User: The target is a type II toxin-antitoxin system RelE/ParE family toxin from Hyphomicrobiales.

Target sequence: MATEVVWSRLARTDLIDIYVNVGSHNPGAAERLYDRLEERAAQLALQPRMGPRRPDIRPSTRVLVEAPFLILYETIPDSDEEPVDEVEIIRVLDGRRDLTAFLDAVENPADG

Starting minibinder: MSELEEEMRAYLVVKGGRRMFGYDDAELSEILRDAGFSEEQIETVFKFADDDDFEAFVKEQEEAAQ

The two are predicted to dock like this:
């Protein structure tokens, strides 16, 4: 069974925002960026656990770097041994700017 | 941000959303409404995005901006 890669609604918004920001200055760069990110997502379908766990973010979160962006994702099931049915990409962040804002949002509202 | 830049961004939302996630026109319209675009602007954006002609869209908007 092939592993399926799915993008969360927030990750889709993240990627569209990135595409728009890059494309407003250089449309060709936006197309090349999407090609790179699609290729990295395809790698996740083949090697779902290639991104190391980031428990400092959340226990289930793994991170794959595609500089300058961070692809935050989870495997389903969230285990180290079972076959992975699905990779869900949760967010795509600009590692230079967005990680601090994301970590604040995750830690503050969820610590209830 | 200039009017031209705003309209270019709306075009890229449609193109990107279709290319990357296959969003339909209803989903893209909702995204653009939430961002504050009028129905007339949204219709114009779709016309040029349907033709996949970013350069023509930019030229049209530059002429309209005067």
């Amino acid at each position: 069974m092939a592993t399926e890669v799915v993008w969360s609604r927030l990750a889709r918004t993240d990627l569209i925002d990135i595409y728009v920001n890059v494309g407003s200055h250089n449309p060709g760069a936006a197309e090349r960026l999407y090609d790179r990110l699609e290729e990295r997502a395809a790698q996740l379908a083949l090697q779902p656990r290639m991104g190391p766990r980031r428990p400092d973010i959340r226990p289930s979160t793994r991170v794959l770097v595609e500089a300058p962006f961070l692809i935050l994702y989870e495997t389903i099931p969230d285990s180290d041994e079972e076959p992975v049915d699905e990779v869900e990409i949760i967010r795509v962040l600009d590692g230079r700017r967005d990680l601090t804002a994301f970590l604040d949002a995750v830690e503050n509202p969820a610590d209830g | 941000m200039s009017e031209l830049e705003e309209e270019m961004r709306a075009y890229l939302v449609v193109k990107g959303g279709r290319r990357m996630f296959g969003y339909d026109d209803a989903e893209l319209s909702e995204i653009l409404r939430d961002a504050g675009f009028s129905e007339e602007q949204i219709e114009t954006v779709f016309k040029f995005a349907d033709d996949d002609d970013f350069e023509a869209f930019v030229k049209e908007q530059e002429e309209a901006a005067q």

Model: Every structure and outcome here comes from computational prediction, and none has been measured in an experiment.

User: What does E7L/M20L/I31H do to the binder?

Model: Predicted binding is greatly reduced, and the starting sequence remains the working design. In that design, binder Met20 on helix 1 lies against the target's Leu15, Ile16, Tyr19 and Tyr34, while binder Glu7 and Ile31 make no consistent contact. The variant cannot be placed reliably on the target, and with the mutations combined, none can be singled out as the cause.

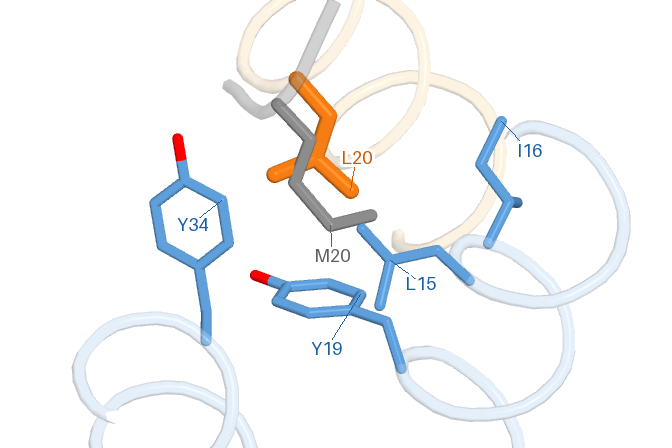
M20L beside target Leu15, Ile16, Tyr19 and Tyr34, with the old side chain gray, the new one orange and target residues blue. Throughout, dashed lines are the polar contacts of just the one model drawn; a bond that most other predictions lack is treated as absent in the text.

User: What about L12N?

Model: The modelled interaction gets much weaker, leaving no dependable pose. Binder Leu12, on helix 1, normally covers target Tyr19, Val20, Gly23 and Ser24. Asparagine is similar in size but polar, so it probably cannot replace leucine on this largely nonpolar surface.

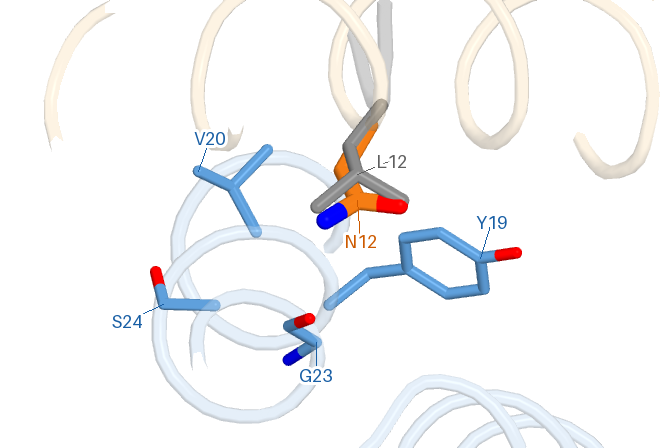
L12N with target Tyr19, Val20, Gly23 and Ser24.

User: How does R9N/F21R/F54M fare?

Model: Computed binding goes down. On binder helix 1, Asn9 still meets target Val20 but lacks Arg9's hydrogen bond to Asn21. Binder Phe21 sits against target Trp7, Arg12, Leu15 and Ile16, whereas Arg21 only grazes Arg12. On helix 4, Met54 keeps little of Phe54's contact with target Pro27.

Neighboring contacts rearrange too, including a new hydrogen bond from the binder's Gly16 backbone to target Tyr34. Swapping an aromatic ring for a positive charge beside target Arg12 looks costly, but its share of the loss is not isolated.

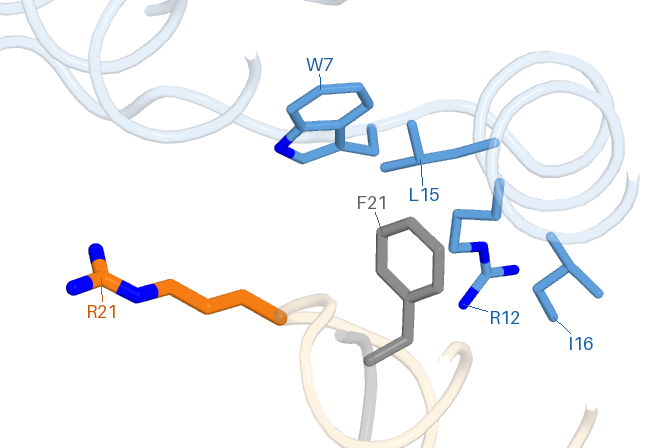
F21R with target Trp7, Arg12, Leu15 and Ile16.

User: What happens with M20W?

Model: Predicted affinity is far lower, and the binder's placement becomes uncertain. Methionine is slender and can bend among target Leu15, Ile16, Tyr19 and Tyr34. Tryptophan is also hydrophobic, but its broad, rigid rings are probably too bulky for that space.

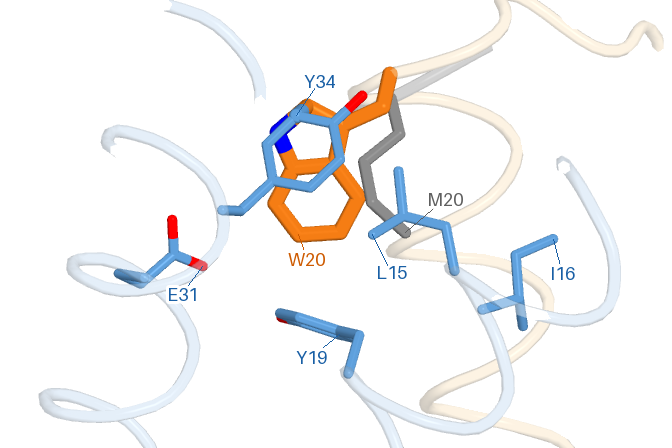
M20W with target Leu15, Ile16, Tyr19, Glu31 and Tyr34.

User: And M20L on its own?

Model: Predicted binding is reduced, though less than with E7L/M20L/I31H. Binder Leu20 still touches target Leu15, Tyr19 and Tyr34, but loses Ile16. Since the side chain remains nonpolar, the likely issue is shape: branched leucine may fit less well than flexible methionine.

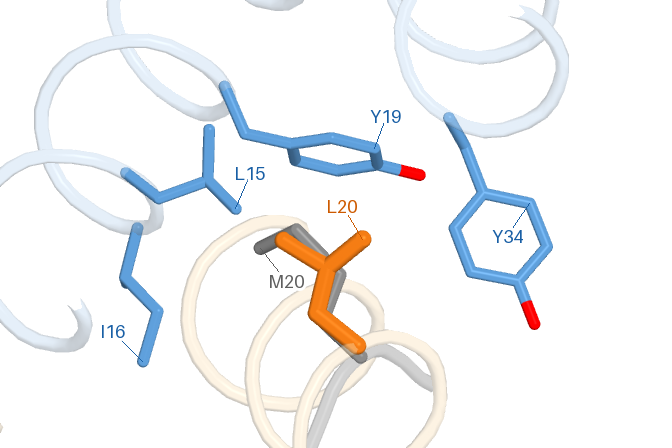
M20L with target Leu15, Ile16, Tyr19 and Tyr34.

User: What is the effect of R9T?

Model: The modelled interaction gets weaker, and the binder shifts on the target. Binder Thr9 keeps the contact with target Val20, touches Gly23 and hydrogen bonds to its backbone, but gives up arginine's bond to Asn21. Binder Leu12 leaves target Tyr19, Val20 and Gly23 for Glu31, while binder Met1 and Met8 reach target Ser24 and Pro27, respectively. These gains apparently do not make up for moving Leu12 off its nonpolar patch.

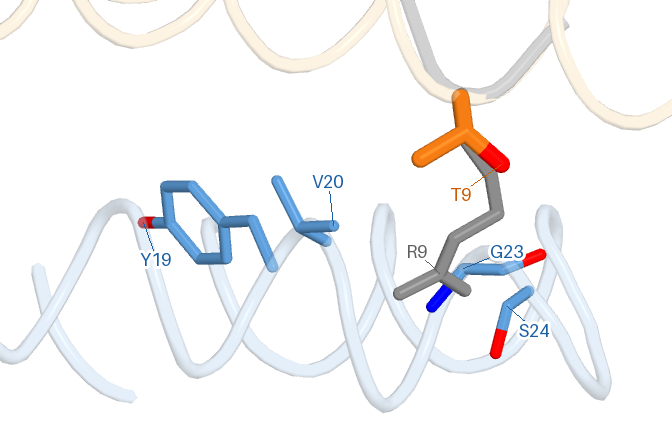
R9T with target Tyr19, Val20, Gly23 and Ser24, the old binder superimposed on the new pose.

User: What does Y23D do?

Model: Computed binding drops sharply, with no trustworthy pose. Binder Tyr23, in the loop after helix 1, rests against target Arg12 and Ile16. Aspartate could in principle pair with arginine, but it is short and lacks the broad surface that tyrosine seems to supply.

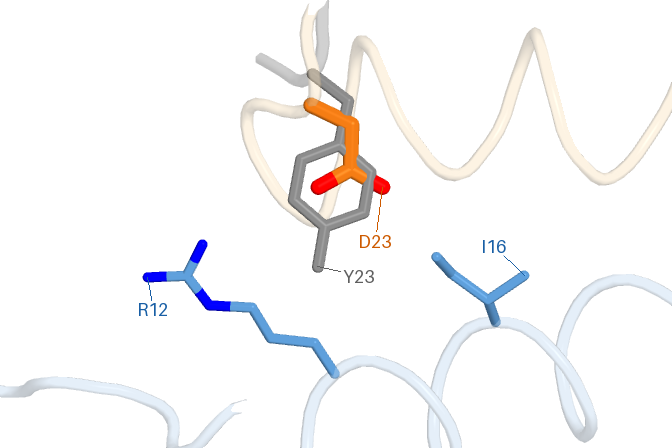
Y23D with target Arg12 and Ile16, the variant superimposed on the earlier design's pose.

User: And Y23H at the same position?

Model: Again, predicted affinity is much lower and the complex is not reliably modelled. Histidine retains a ring, but a smaller, more polar one. Together with the aspartate result, this suggests that the binder needs something like tyrosine's larger face beside target Arg12 and Ile16.

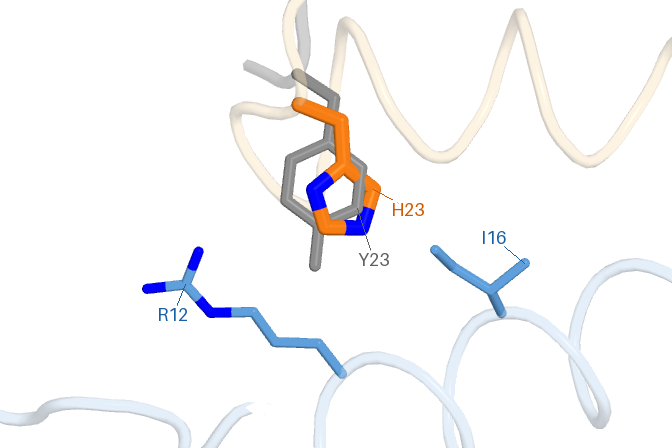
Y23H with target Arg12 and Ile16, the variant overlaid on the earlier design's pose.

User: How does M20K turn out?

Model: Predicted binding is strongly reduced, and no clear binding arrangement emerges. Lysine is long and flexible like binder Met20, but ends in a positive charge. Burying that charge among target Leu15, Ile16, Tyr19 and Tyr34 would probably be costly, even with acidic residues nearby.

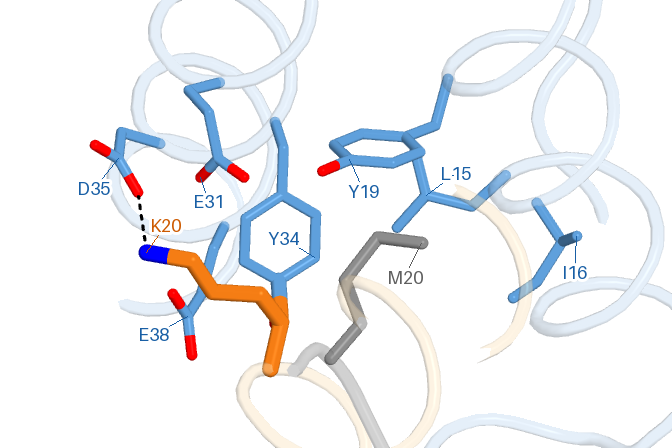
M20K with target Leu15, Ile16, Tyr19, Glu31, Tyr34, Asp35 and Glu38.

User: What about the opposite charge, M20E?

Model: The modelled interaction is much weaker here too, without a reliable pose. Glutamate would have to shed water to occupy methionine's place in the same target pocket. That both charges fare so poorly suggests a preference for nonpolar side chains there. The working design is still the starting sequence.

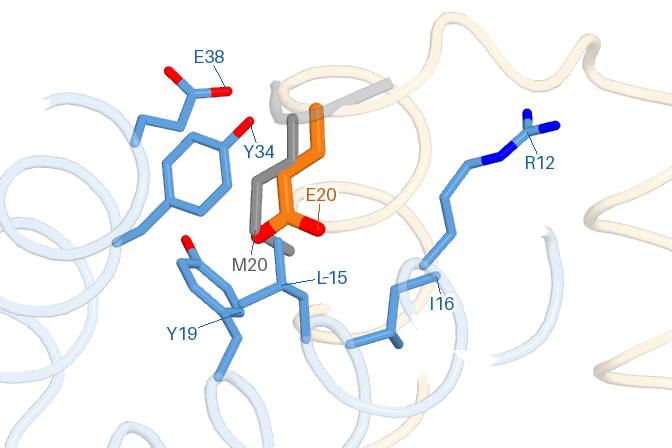
M20E with target Arg12, Leu15, Ile16, Tyr19, Tyr34 and Glu38.

User: What does D50N change?

Model: Computed binding goes up, and this becomes the working design. Binder position 50 is in a loop and makes no lasting target contact as either residue. Binder Met8 gains a contact with target Ser24, while binder Leu12, Val13 and Phe54 lose theirs with target Tyr19, Val20 and Pro27, respectively. These changes do not explain the gain. Removing a negative charge from an acidic stretch of the binder might help indirectly.

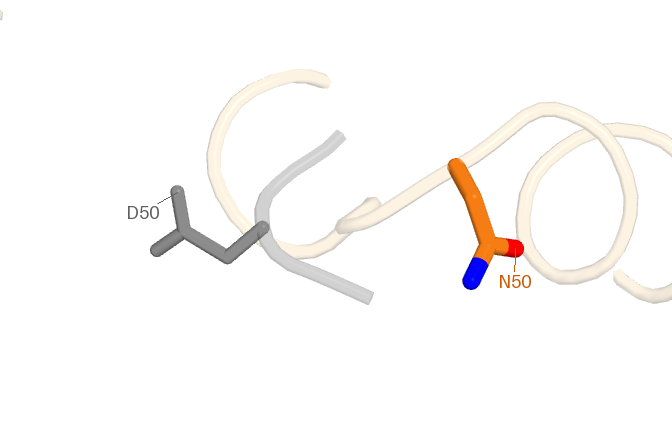
D50N, the old binder superimposed on the new pose, with no target residue near enough to draw.

User: What happens when I31H is added to that?

Model: Predicted affinity is lower, so the working design keeps isoleucine. Neither residue at binder position 31, on helix 2, holds a consistent target contact, and binder Leu12 even regains target Tyr19. The contacts leave the loss unexplained, though a more polar residue might disturb the binder's own packing.

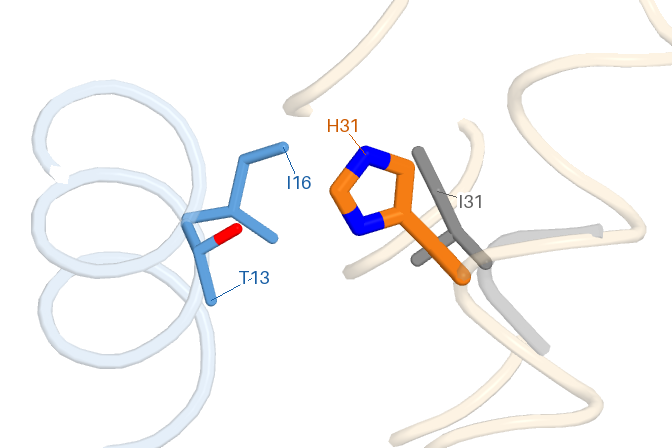
I31H with target Thr13 and Ile16.

User: How does G16L fare?

Model: Predicted binding is greatly reduced, and the pose is no longer dependable. Binder Gly16 only brushes target Tyr19. It lies one helical turn from binder Met20, so a leucine here may crowd the space that methionine already fills. The working design retains glycine.

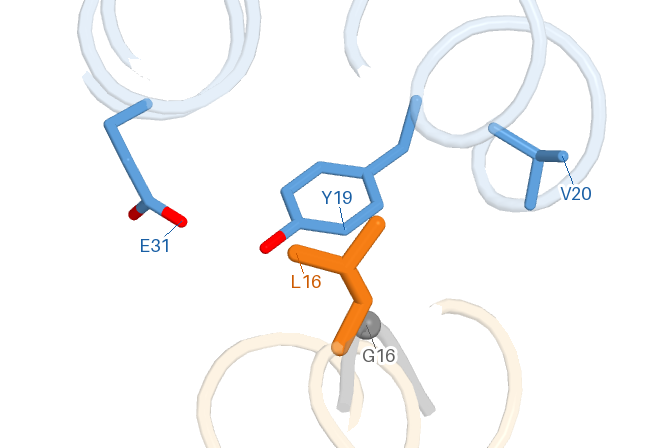
G16L with target Tyr19, Val20 and Glu31, the variant superimposed on the earlier design's pose.

User: What about F46L?

Model: The modelled interaction gets stronger, so F46L joins D50N in the working design. Binder position 46, on helix 3, has no steady contact with the target before or after. The only interface change is that binder Met20 loses target Ile16, which does not account for the improvement. The smaller side chain may alter how the binder's helices settle together.

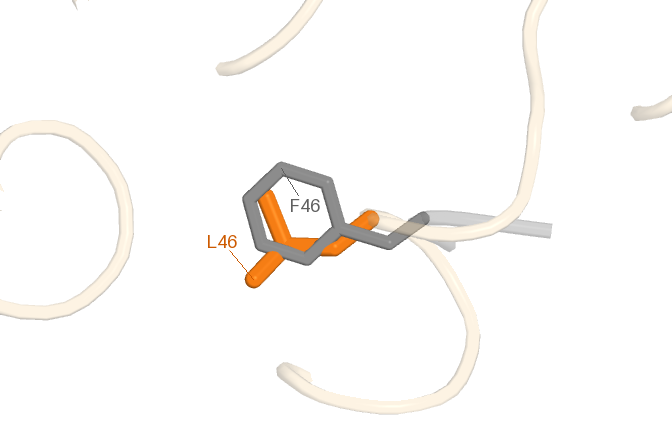
F46L, with no target residue close enough to show.

User: What does K15Q do?

Model: Computed binding falls steeply, and the mutation is not kept. Binder Lys15, on helix 1, forms a salt bridge with target Glu31. Neutral Gln15 instead leans on target Tyr19 and hydrogen bonds to it, while binder Met20 and Tyr23 pick up target Ile16 and Arg12, respectively. The charge pair seems to be worth more than these added contacts.

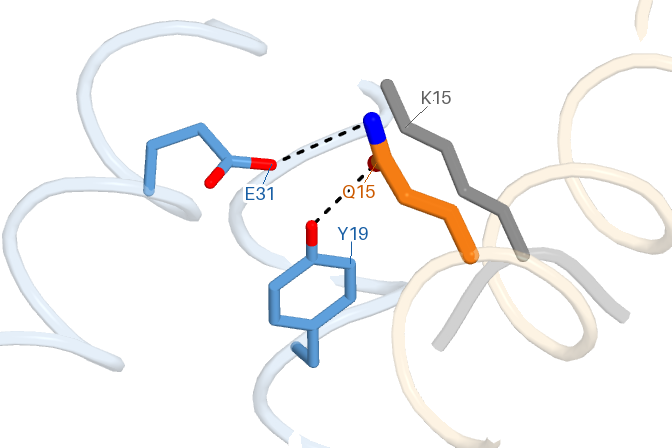
K15Q with target Tyr19 and Glu31.

User: And G16L/M20A/I31H together?

Model: Predicted binding is improved, making this the working design. Binder Leu16 now nestles against target Leu15, Ile16, Tyr19 and Tyr34, the pocket Met20 occupied at the start, while Ala20 touches only Tyr34. Binder His31 reaches target Thr13 and Ile16. Binder Tyr23 gains target Arg12 but loses Ile16, and binder Leu12 loses target Ser24.

G16L and I31H each lowered predicted affinity when added singly, so context matters. A plausible reading is that shrinking position 20 makes room for leucine to enter the pocket from position 16. M20A is not tested alone, however, and no single mutation can take the credit.

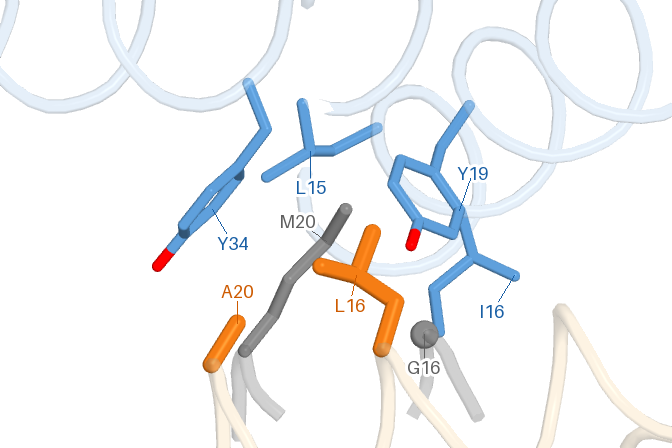
G16L/M20A with target Leu15, Ile16, Tyr19 and Tyr34.

User: Which design is best overall, and what does this target want from a binder?

Model: The best carries G16L/M20A/I31H/F46L/D50N. Its predicted binding is much stronger than the starting design's, and its interface is modelled with confidence.

Final sequence: MSELEEEMRAYLVVKLGRRAFGYDDAELSEHLRDAGFSEEQIETVLKFANDDDFEAFVKEQEEAAQ

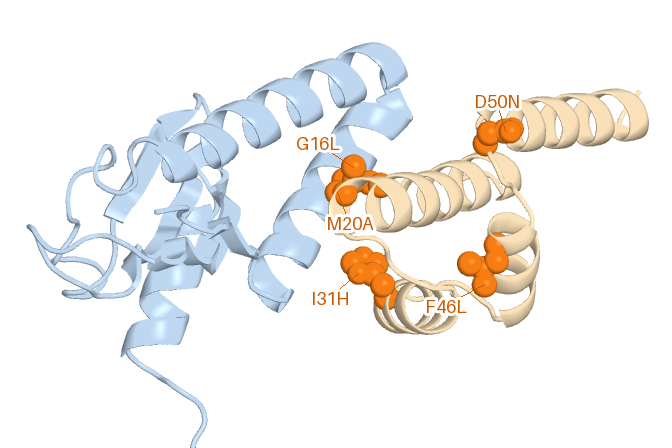
The whole final complex, with the target pale blue, the binder pale orange and side chains that differ from the start as orange spheres.

The predictions favor a binder whose helix 1 fills the pocket of target Leu15, Ile16, Tyr19 and Tyr34 with one well-fitting hydrophobic side chain. Binder Met20 with Gly16 does this, and Leu16 with Ala20 does it in the best design, accompanied by His31 against target Thr13 and Ile16. On either side, they favor nonpolar binder Leu12 over target Tyr19, Val20 and Gly23, and a large aromatic Tyr23 by target Arg12. Binder Phe21 covers target Trp7, Arg12, Leu15 and Ile16, although its contribution is not tested separately.

Around this core, the predictions favor long, positive binder side chains: Lys15 pairing with target Glu31, and Arg9 hydrogen bonding to target Asn21 and Ser24. Binder Arg19 also pairs with target Glu31 and Asp35, but is never varied. Away from the interface, binder Leu46 and Asn50 are favored for reasons the contacts do not reveal.

In the binder, the predictions argue against a charge or tryptophan at position 20, Leu16 alongside Met20, asparagine at 12, smaller polar residues at 23, a short side chain at 9, and losing the positive charge at 15.